Biochemist: Which surface does this antibody Fv cover on the FKBP-type PPIase domain of Salinispora arenicola trigger factor?

The target reads: GDFVQIDLNATVDGEEVPGGSASNLSHEVGSKQLLPGLDEAVVGLAAGASTTFTTQLVGGDHAGRDAEVSVTVRTVKEKELP

The starting antibody reads: VH: QVQLQQSDAELVKPGASVKISCKASGYTDNFYFIHWVKQKPEQGLEWIGYIFIASGKTKYNEKFKGKATLTADKSSSTAYMQLNSLTSEDSAVYFCKMNKGSYWGQGTTLTVSS VL: DIVMTQSQKFMSTSLGNRVSVTCKASQNVYSYVAWFQQKPGQSPKTLIYSASNRASGVPDRFTGSGSGTDFTLTINNVQSEDLAEYFCQQTYDTPLTFGGGTKLEIK

In silico complex, binder last:
């Protein structure tokens, strides 16, 4: 349920994918809205922590190919409740 | 600043093996790939394979399977390439290359001579 | 394997001229082409990635263009330090193959 601000970088076969980098994205943990495997990868990470995970690309020139995605958590914000 | 430092030039006899190192410095994590490239004198470049430093996952050009073995020591940020059963055809300059920032090592010259 | 062909092995030009180095892929590689410069006695240096993006620190007189199978590295206002060999590489699918190289001479 928490929100994380993240940086992402995707590679296929050890080379960066055009358009495969994004910075300072807001993602709600558990929403499954950005990438398969992202939620599992960021669970329990503190701000400043990084990890990688493998996911299958859905679109683009490499659709259907496995990508290695690195993710860095910039900040963690609890979901605000009324 | 990121640098890739390769091991020194090697002069070896046919049939021997060598292990070339590629140490990354100025980089703070192991989430990168090291590619290996062969260049014979007055010839082009040939891709050998890659290794992902964090996991040790590799992929090889089929031409180099059995010839080259790629390993890594993530604690020292060092990638290795072992070349087996050397012949004169293996005499070349070998480069390592990091995917992030596209940094290249200085090259390691291998001479196989009887 | 995807074959990358640089049809001109040698090119000669004068300071200030514009030169174009071409590279043809044997199949569609979309925009997954890089260009490298290698000066005599040195390791390669990345100039262009993803067909048209300049690497950090590369002068804007170097431009890359093309997609699919036909790719071009253009050097505007050629300088004396541009004496080098230029290679293309496809980064779409393994093995990540290189072109045969184009040596540029400066008169």

Structural biologist: It covers an acidic loop containing Asp13 and Glu15, neighboring strands bearing Thr11, Thr52 and Glu68, and the stretch from Asp61 to Arg65. Numbering is sequential along each chain, and residues without a heavy-chain or light-chain label are the target's. All structures and binding effects here are computed, not measured.

Biochemist: What comes of changing heavy-chain tyrosine 50 to tryptophan and light-chain leucine 96 to histidine?

Structural biologist: The mutant is predicted to bind more tightly and becomes the working design. In CDR-H2, tryptophan keeps tyrosine's hydrogen bond to Asp13, adds one to its backbone and packs against Gly14. In CDR-L3, histidine trades leucine's Glu15 contact for a hydrogen bond to Asp13. Extra donors plausibly suit this acidic loop, though neither substitution can be credited alone.

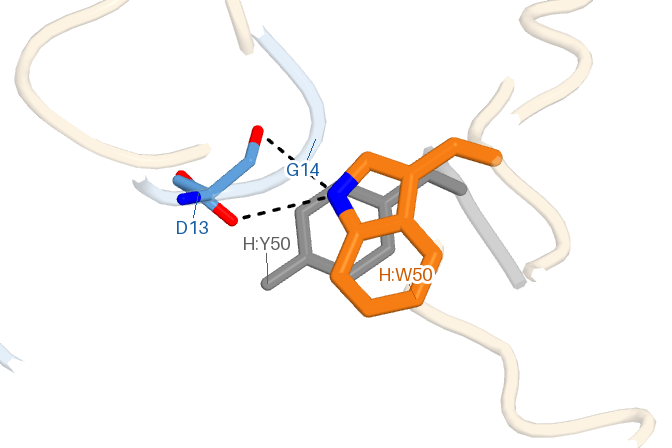
Heavy-chain tyrosine 50 to tryptophan beside Asp13 and Gly14, with the old side chain gray, the new one orange and target residues blue. Only one of the repeated predictions is pictured each time, with dashes for its possible hydrogen bonds; the discussion ignores those that don't recur across predictions.

Biochemist: And light-chain tyrosine 30 to arginine, in CDR-L1?

Structural biologist: Predicted binding is about unchanged, so tyrosine stays. Both residues pack against Asp61, and arginine adds a salt bridge. However, light-chain Tyr32 loses its hydrogen bond to His62, possibly cancelling the gain.

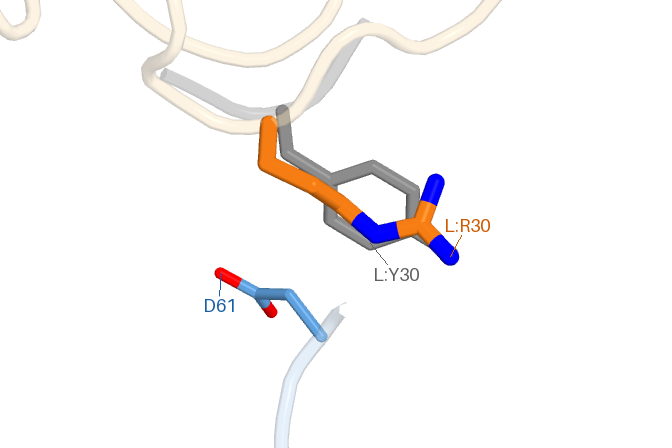
Light-chain tyrosine 30 to arginine beside Asp61.

Biochemist: How about heavy-chain lysine 59 to arginine with asparagine 99 to aspartate?

Structural biologist: That pair underperforms badly in silico, with no reliable binding arrangement. Heavy-chain Lys59, in CDR-H2, normally forms a salt bridge with Asp13. Heavy-chain Asn99, in CDR-H3, grazes Glu15 and Glu16, which might repel an aspartate.

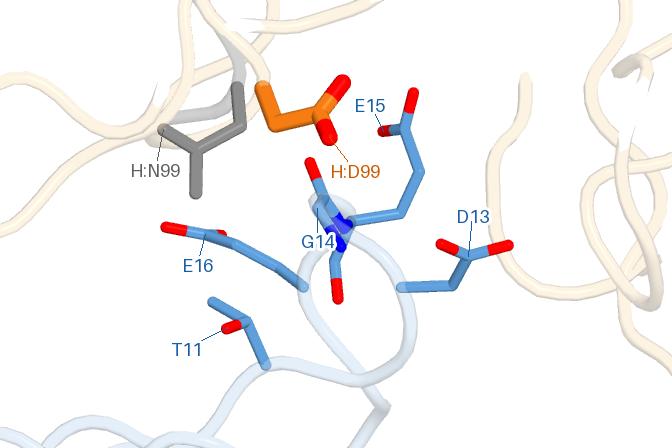
Heavy-chain asparagine 99 to aspartate, overlaid on the earlier pose near Glu15 and Glu16.

Biochemist: What about heavy-chain phenylalanine 31 to methionine with asparagine 99 to leucine?

Structural biologist: The modelled interaction gets far weaker, and the antibody cannot be placed with confidence. The CDR-H1 phenylalanine rests on Ser50, Thr52 and Ser70. Methionine may lack the flat face this requires, or leucine may suit the acidic loop poorly.

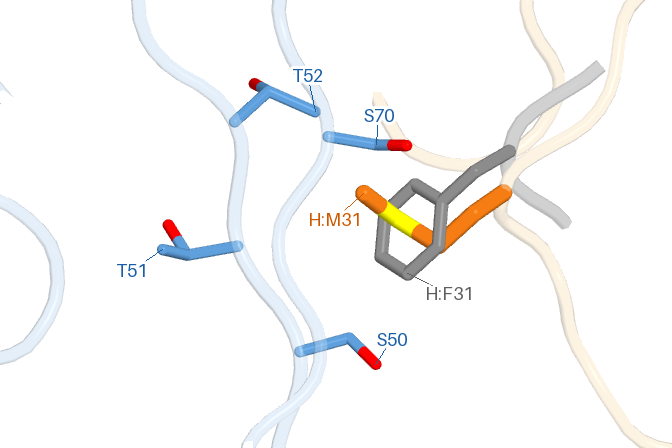
Heavy-chain phenylalanine 31 to methionine near Ser50, Thr52 and Ser70.

Biochemist: Take heavy-chain phenylalanine 31 to asparagine with light-chain threonine 91 to glutamate.

Structural biologist: These are predicted to diminish binding sharply, leaving the complex ill-defined. Asparagine removes the ring, while glutamate puts negative charge where the CDR-L3 threonine touches Glu15. Either could be responsible.

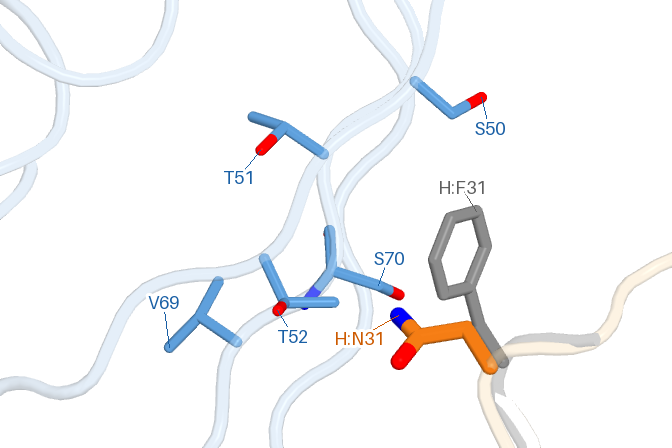
Heavy-chain phenylalanine 31 to asparagine, overlaid on the earlier pose near Ser50, Thr52 and Ser70.

Biochemist: And heavy-chain asparagine 99 to phenylalanine with light-chain tyrosine 30 to isoleucine?

Structural biologist: This mutant underperforms in silico. Phenylalanine packs against Thr11, Glu15 and Glu16, which asparagine only brushes, and isoleucine retains the Asp61 contact. Covering carboxylates with a nonpolar ring may be costly, but the substitutions aren't separated.

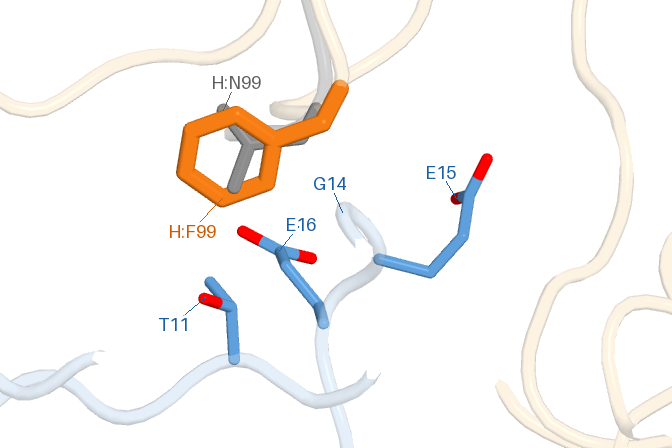
Heavy-chain asparagine 99 to phenylalanine beside Thr11, Glu15 and Glu16.

Biochemist: What does light-chain threonine 94 to valine do?

Structural biologist: The modelled interaction holds steady, and threonine stays. These similarly sized side chains in CDR-L3 both just skim Asp13, so the hydroxyl seems dispensable.

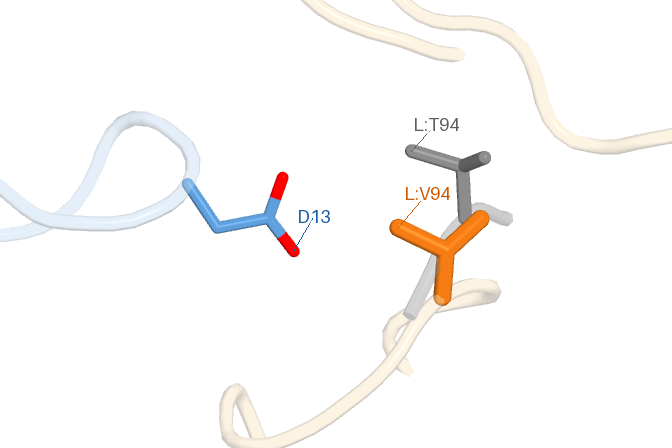
Light-chain threonine 94 to valine near Asp13.

Biochemist: Consider heavy-chain phenylalanine 33 to asparagine with light-chain threonine 94 to tyrosine.

Structural biologist: It is predicted to bind far more weakly, without a dependable docking position. The CDR-H1 ring normally covers Thr11, Gly14 and Glu68. Asparagine may forfeit that nonpolar packing, or tyrosine may crowd Asp13.

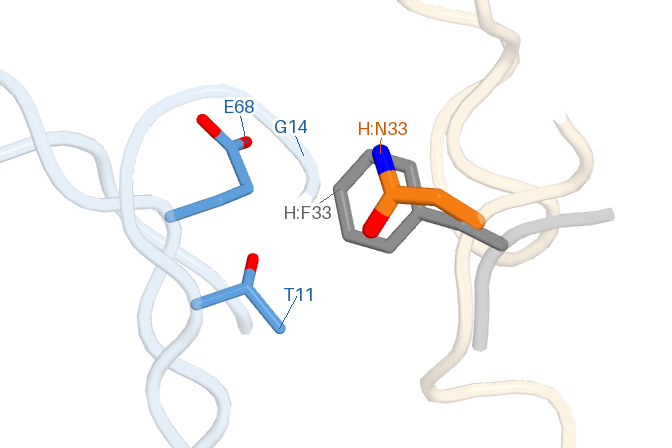
Heavy-chain phenylalanine 33 to asparagine near Thr11, Gly14 and Glu68.

Biochemist: What of light-chain threonine 91 to aspartate with tyrosine 92 to serine?

Structural biologist: Predicted binding falls steeply, and no convincing complex emerges. Again an acid is introduced beside Glu15, suggesting repulsion. But serine also removes a CDR-L3 ring that packs against Arg65, so the cause is uncertain.

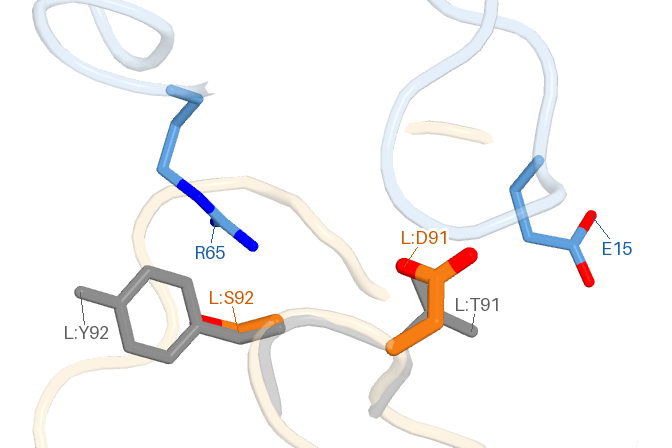
Light-chain threonine 91 to aspartate and tyrosine 92 to serine, overlaid on the earlier pose near Glu15 and Arg65.

Biochemist: And light-chain tyrosine 92 to glutamine?

Structural biologist: It performs about equally in silico and isn't kept. The light-chain backbone still hydrogen-bonds to Arg65, and a side-chain hydrogen bond replaces the ring's packing, apparently an even exchange.

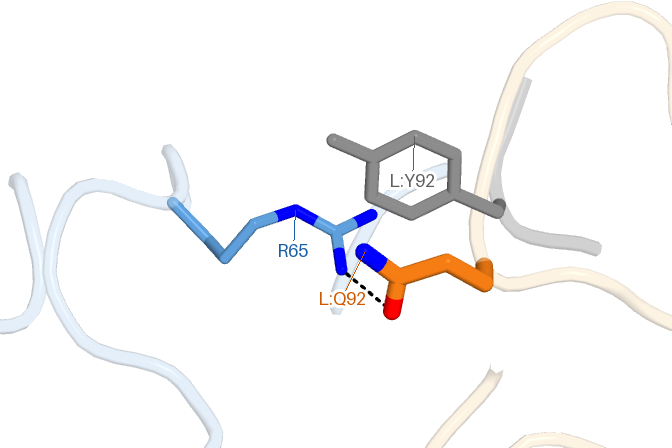
Light-chain tyrosine 92 to glutamine beside Arg65.

Biochemist: How does light-chain histidine 96 to arginine fare?

Structural biologist: Predicted binding barely moves, so histidine remains. Where histidine hydrogen-bonds to Asp13, arginine forms salt bridges with both Asp13 and Glu15. Yet heavy-chain His35 loses its hold on Glu15, so arginine may merely displace an existing partner.

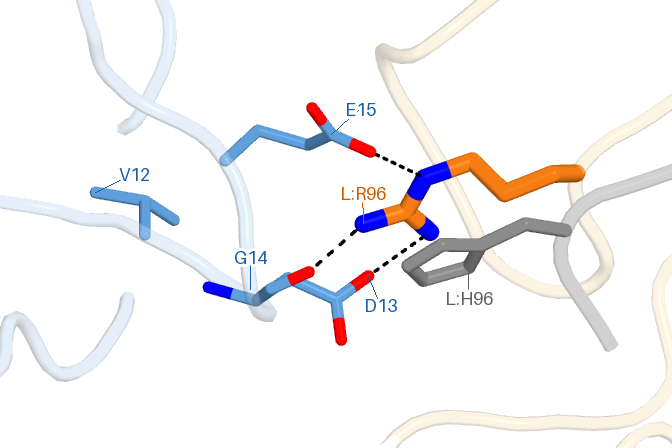
Light-chain histidine 96 to arginine beside Asp13 and Glu15.

Biochemist: What about heavy-chain lysine 59 to arginine with lysine 100 to tyrosine?

Structural biologist: The mutant underperforms severely in silico, and its placement is unresolved. Arginine might disturb the Asp13 salt bridge, though it never appears alone. Tyrosine removes a CDR-H3 positive charge that lies lightly against Glu16.

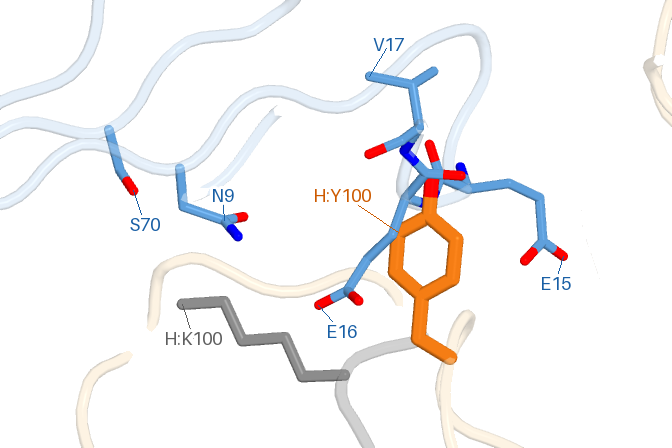
Heavy-chain lysine 100 to tyrosine, overlaid on the earlier pose near Asn9, Glu16 and Ser70.

Biochemist: And heavy-chain phenylalanine 52 to leucine, in CDR-H2?

Structural biologist: This is predicted to boost binding, and it joins the working design. Leucine keeps the Glu68 contact but releases Thr52, while heavy-chain Phe31 shifts toward Asn9, Thr11 and Glu68. The smaller residue may ease the fit, but similar shifts occur in mutants that gain nothing, so contacts don't fully explain it.

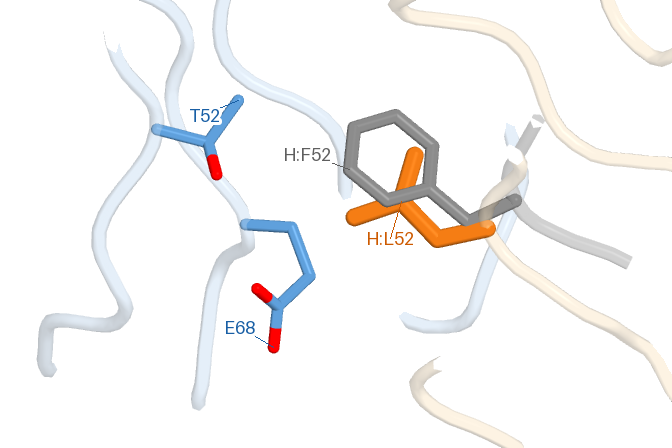
Heavy-chain phenylalanine 52 to leucine near Thr52 and Glu68.

Biochemist: What happens with heavy-chain phenylalanine 33 to leucine?

Structural biologist: The modelled interaction is much the same, and phenylalanine stays. Leucine loses Glu68 but still covers Thr11 and Gly14, suggesting that nonpolar bulk suffices here.

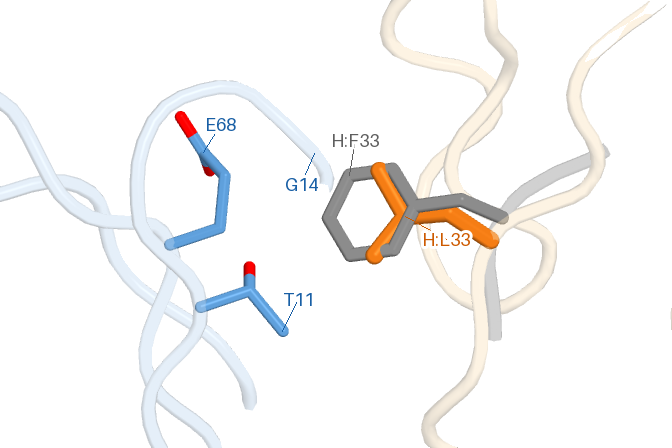
Heavy-chain phenylalanine 33 to leucine near Thr11, Gly14 and Glu68.

Biochemist: And heavy-chain lysine 100 to asparagine?

Structural biologist: That mutant is predicted to bind more weakly. Lysine hardly touches Asn9 and Glu16, whereas the new residue hydrogen-bonds to Glu15 and Glu16. Positive charge near this acidic loop may be worth more than those bonds.

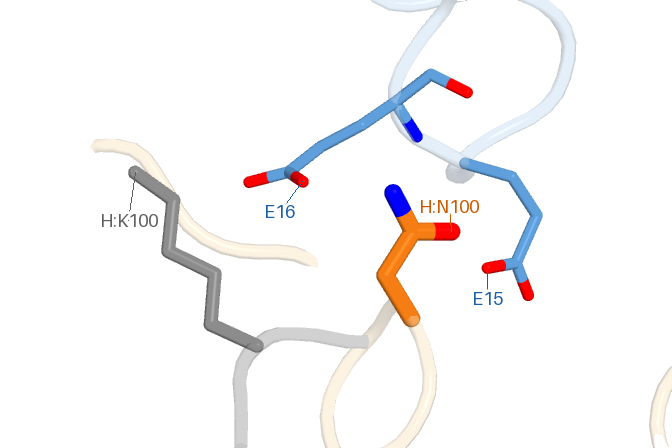
Heavy-chain lysine 100 to asparagine beside Glu15 and Glu16.

Biochemist: What about heavy-chain asparagine 30 to threonine with light-chain tyrosine 30 to arginine?

Structural biologist: The pair outperforms the working design in silico and is kept. Neither asparagine nor threonine makes lasting target contact from CDR-H1. Arginine exchanges tyrosine's Asp61 packing for hydrogen bonds to the Asp61 and Ala63 backbones, and rests against Arg65. It made little difference earlier, so the gain may depend on the threonine or on heavy-chain Leu52.

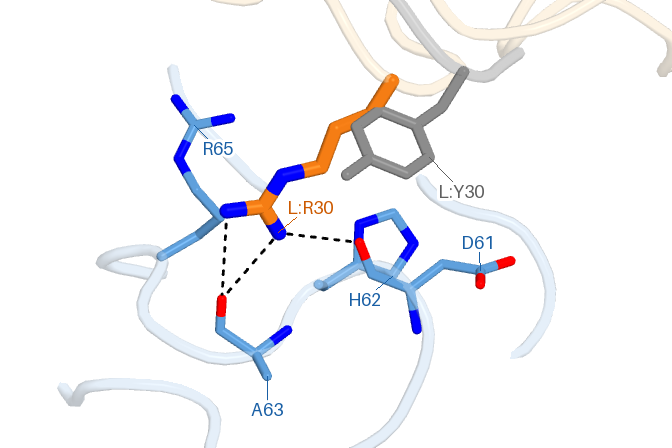
Light-chain tyrosine 30 to arginine beside Asp61, Ala63 and Arg65.

Biochemist: Which design comes out best overall?

Structural biologist: That last one, carrying heavy-chain Thr30, Trp50 and Leu52 with light-chain Arg30 and His96. It is predicted to bind far more tightly than the starting antibody, though confidence in its interface is moderate.

Its sequence is: VH: QVQLQQSDAELVKPGASVKISCKASGYTDTFYFIHWVKQKPEQGLEWIGWILIASGKTKYNEKFKGKATLTADKSSSTAYMQLNSLTSEDSAVYFCKMNKGSYWGQGTTLTVSS VL: DIVMTQSQKFMSTSLGNRVSVTCKASQNVRSYVAWFQQKPGQSPKTLIYSASNRASGVPDRFTGSGSGTDFTLTINNVQSEDLAEYFCQQTYDTPHTFGGGTKLEIK

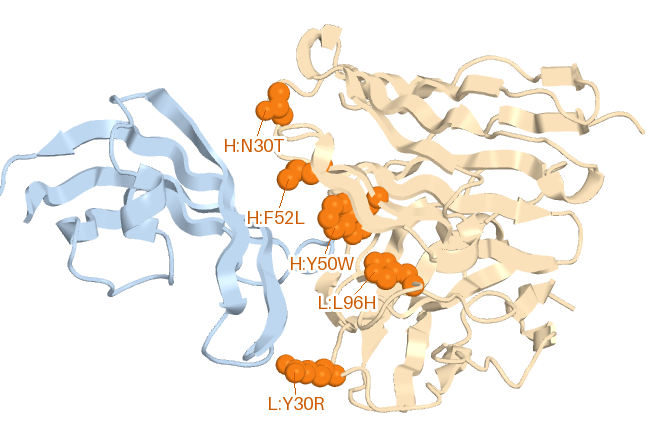
The final complex, with the target pale blue, the antibody pale orange and substituted side chains as orange spheres.

Biochemist: So what does this target want from a binder?

Structural biologist: The predictions favor hydrogen-bond donors and positive charge around its acidic loop: heavy-chain Trp50 and Lys59 and light-chain His96 at Asp13, heavy-chain His35 and Lys97 at Glu15, and heavy-chain Lys100 near Glu16. On the strands, they favor nonpolar packing from heavy-chain Phe31, Leu52 and either phenylalanine or leucine at heavy-chain position 33. Near Arg65, light-chain position 92 accepts tyrosine or glutamine, and light-chain Arg30 can reach the target's backbone.

They disfavor removing the charge of heavy-chain Lys100. More tentatively, since the evidence comes from paired substitutions, they discourage acids at light-chain position 91, acidic or hydrophobic residues at heavy-chain position 99, arginine at heavy-chain position 59 and loss of the heavy-chain Phe31 ring.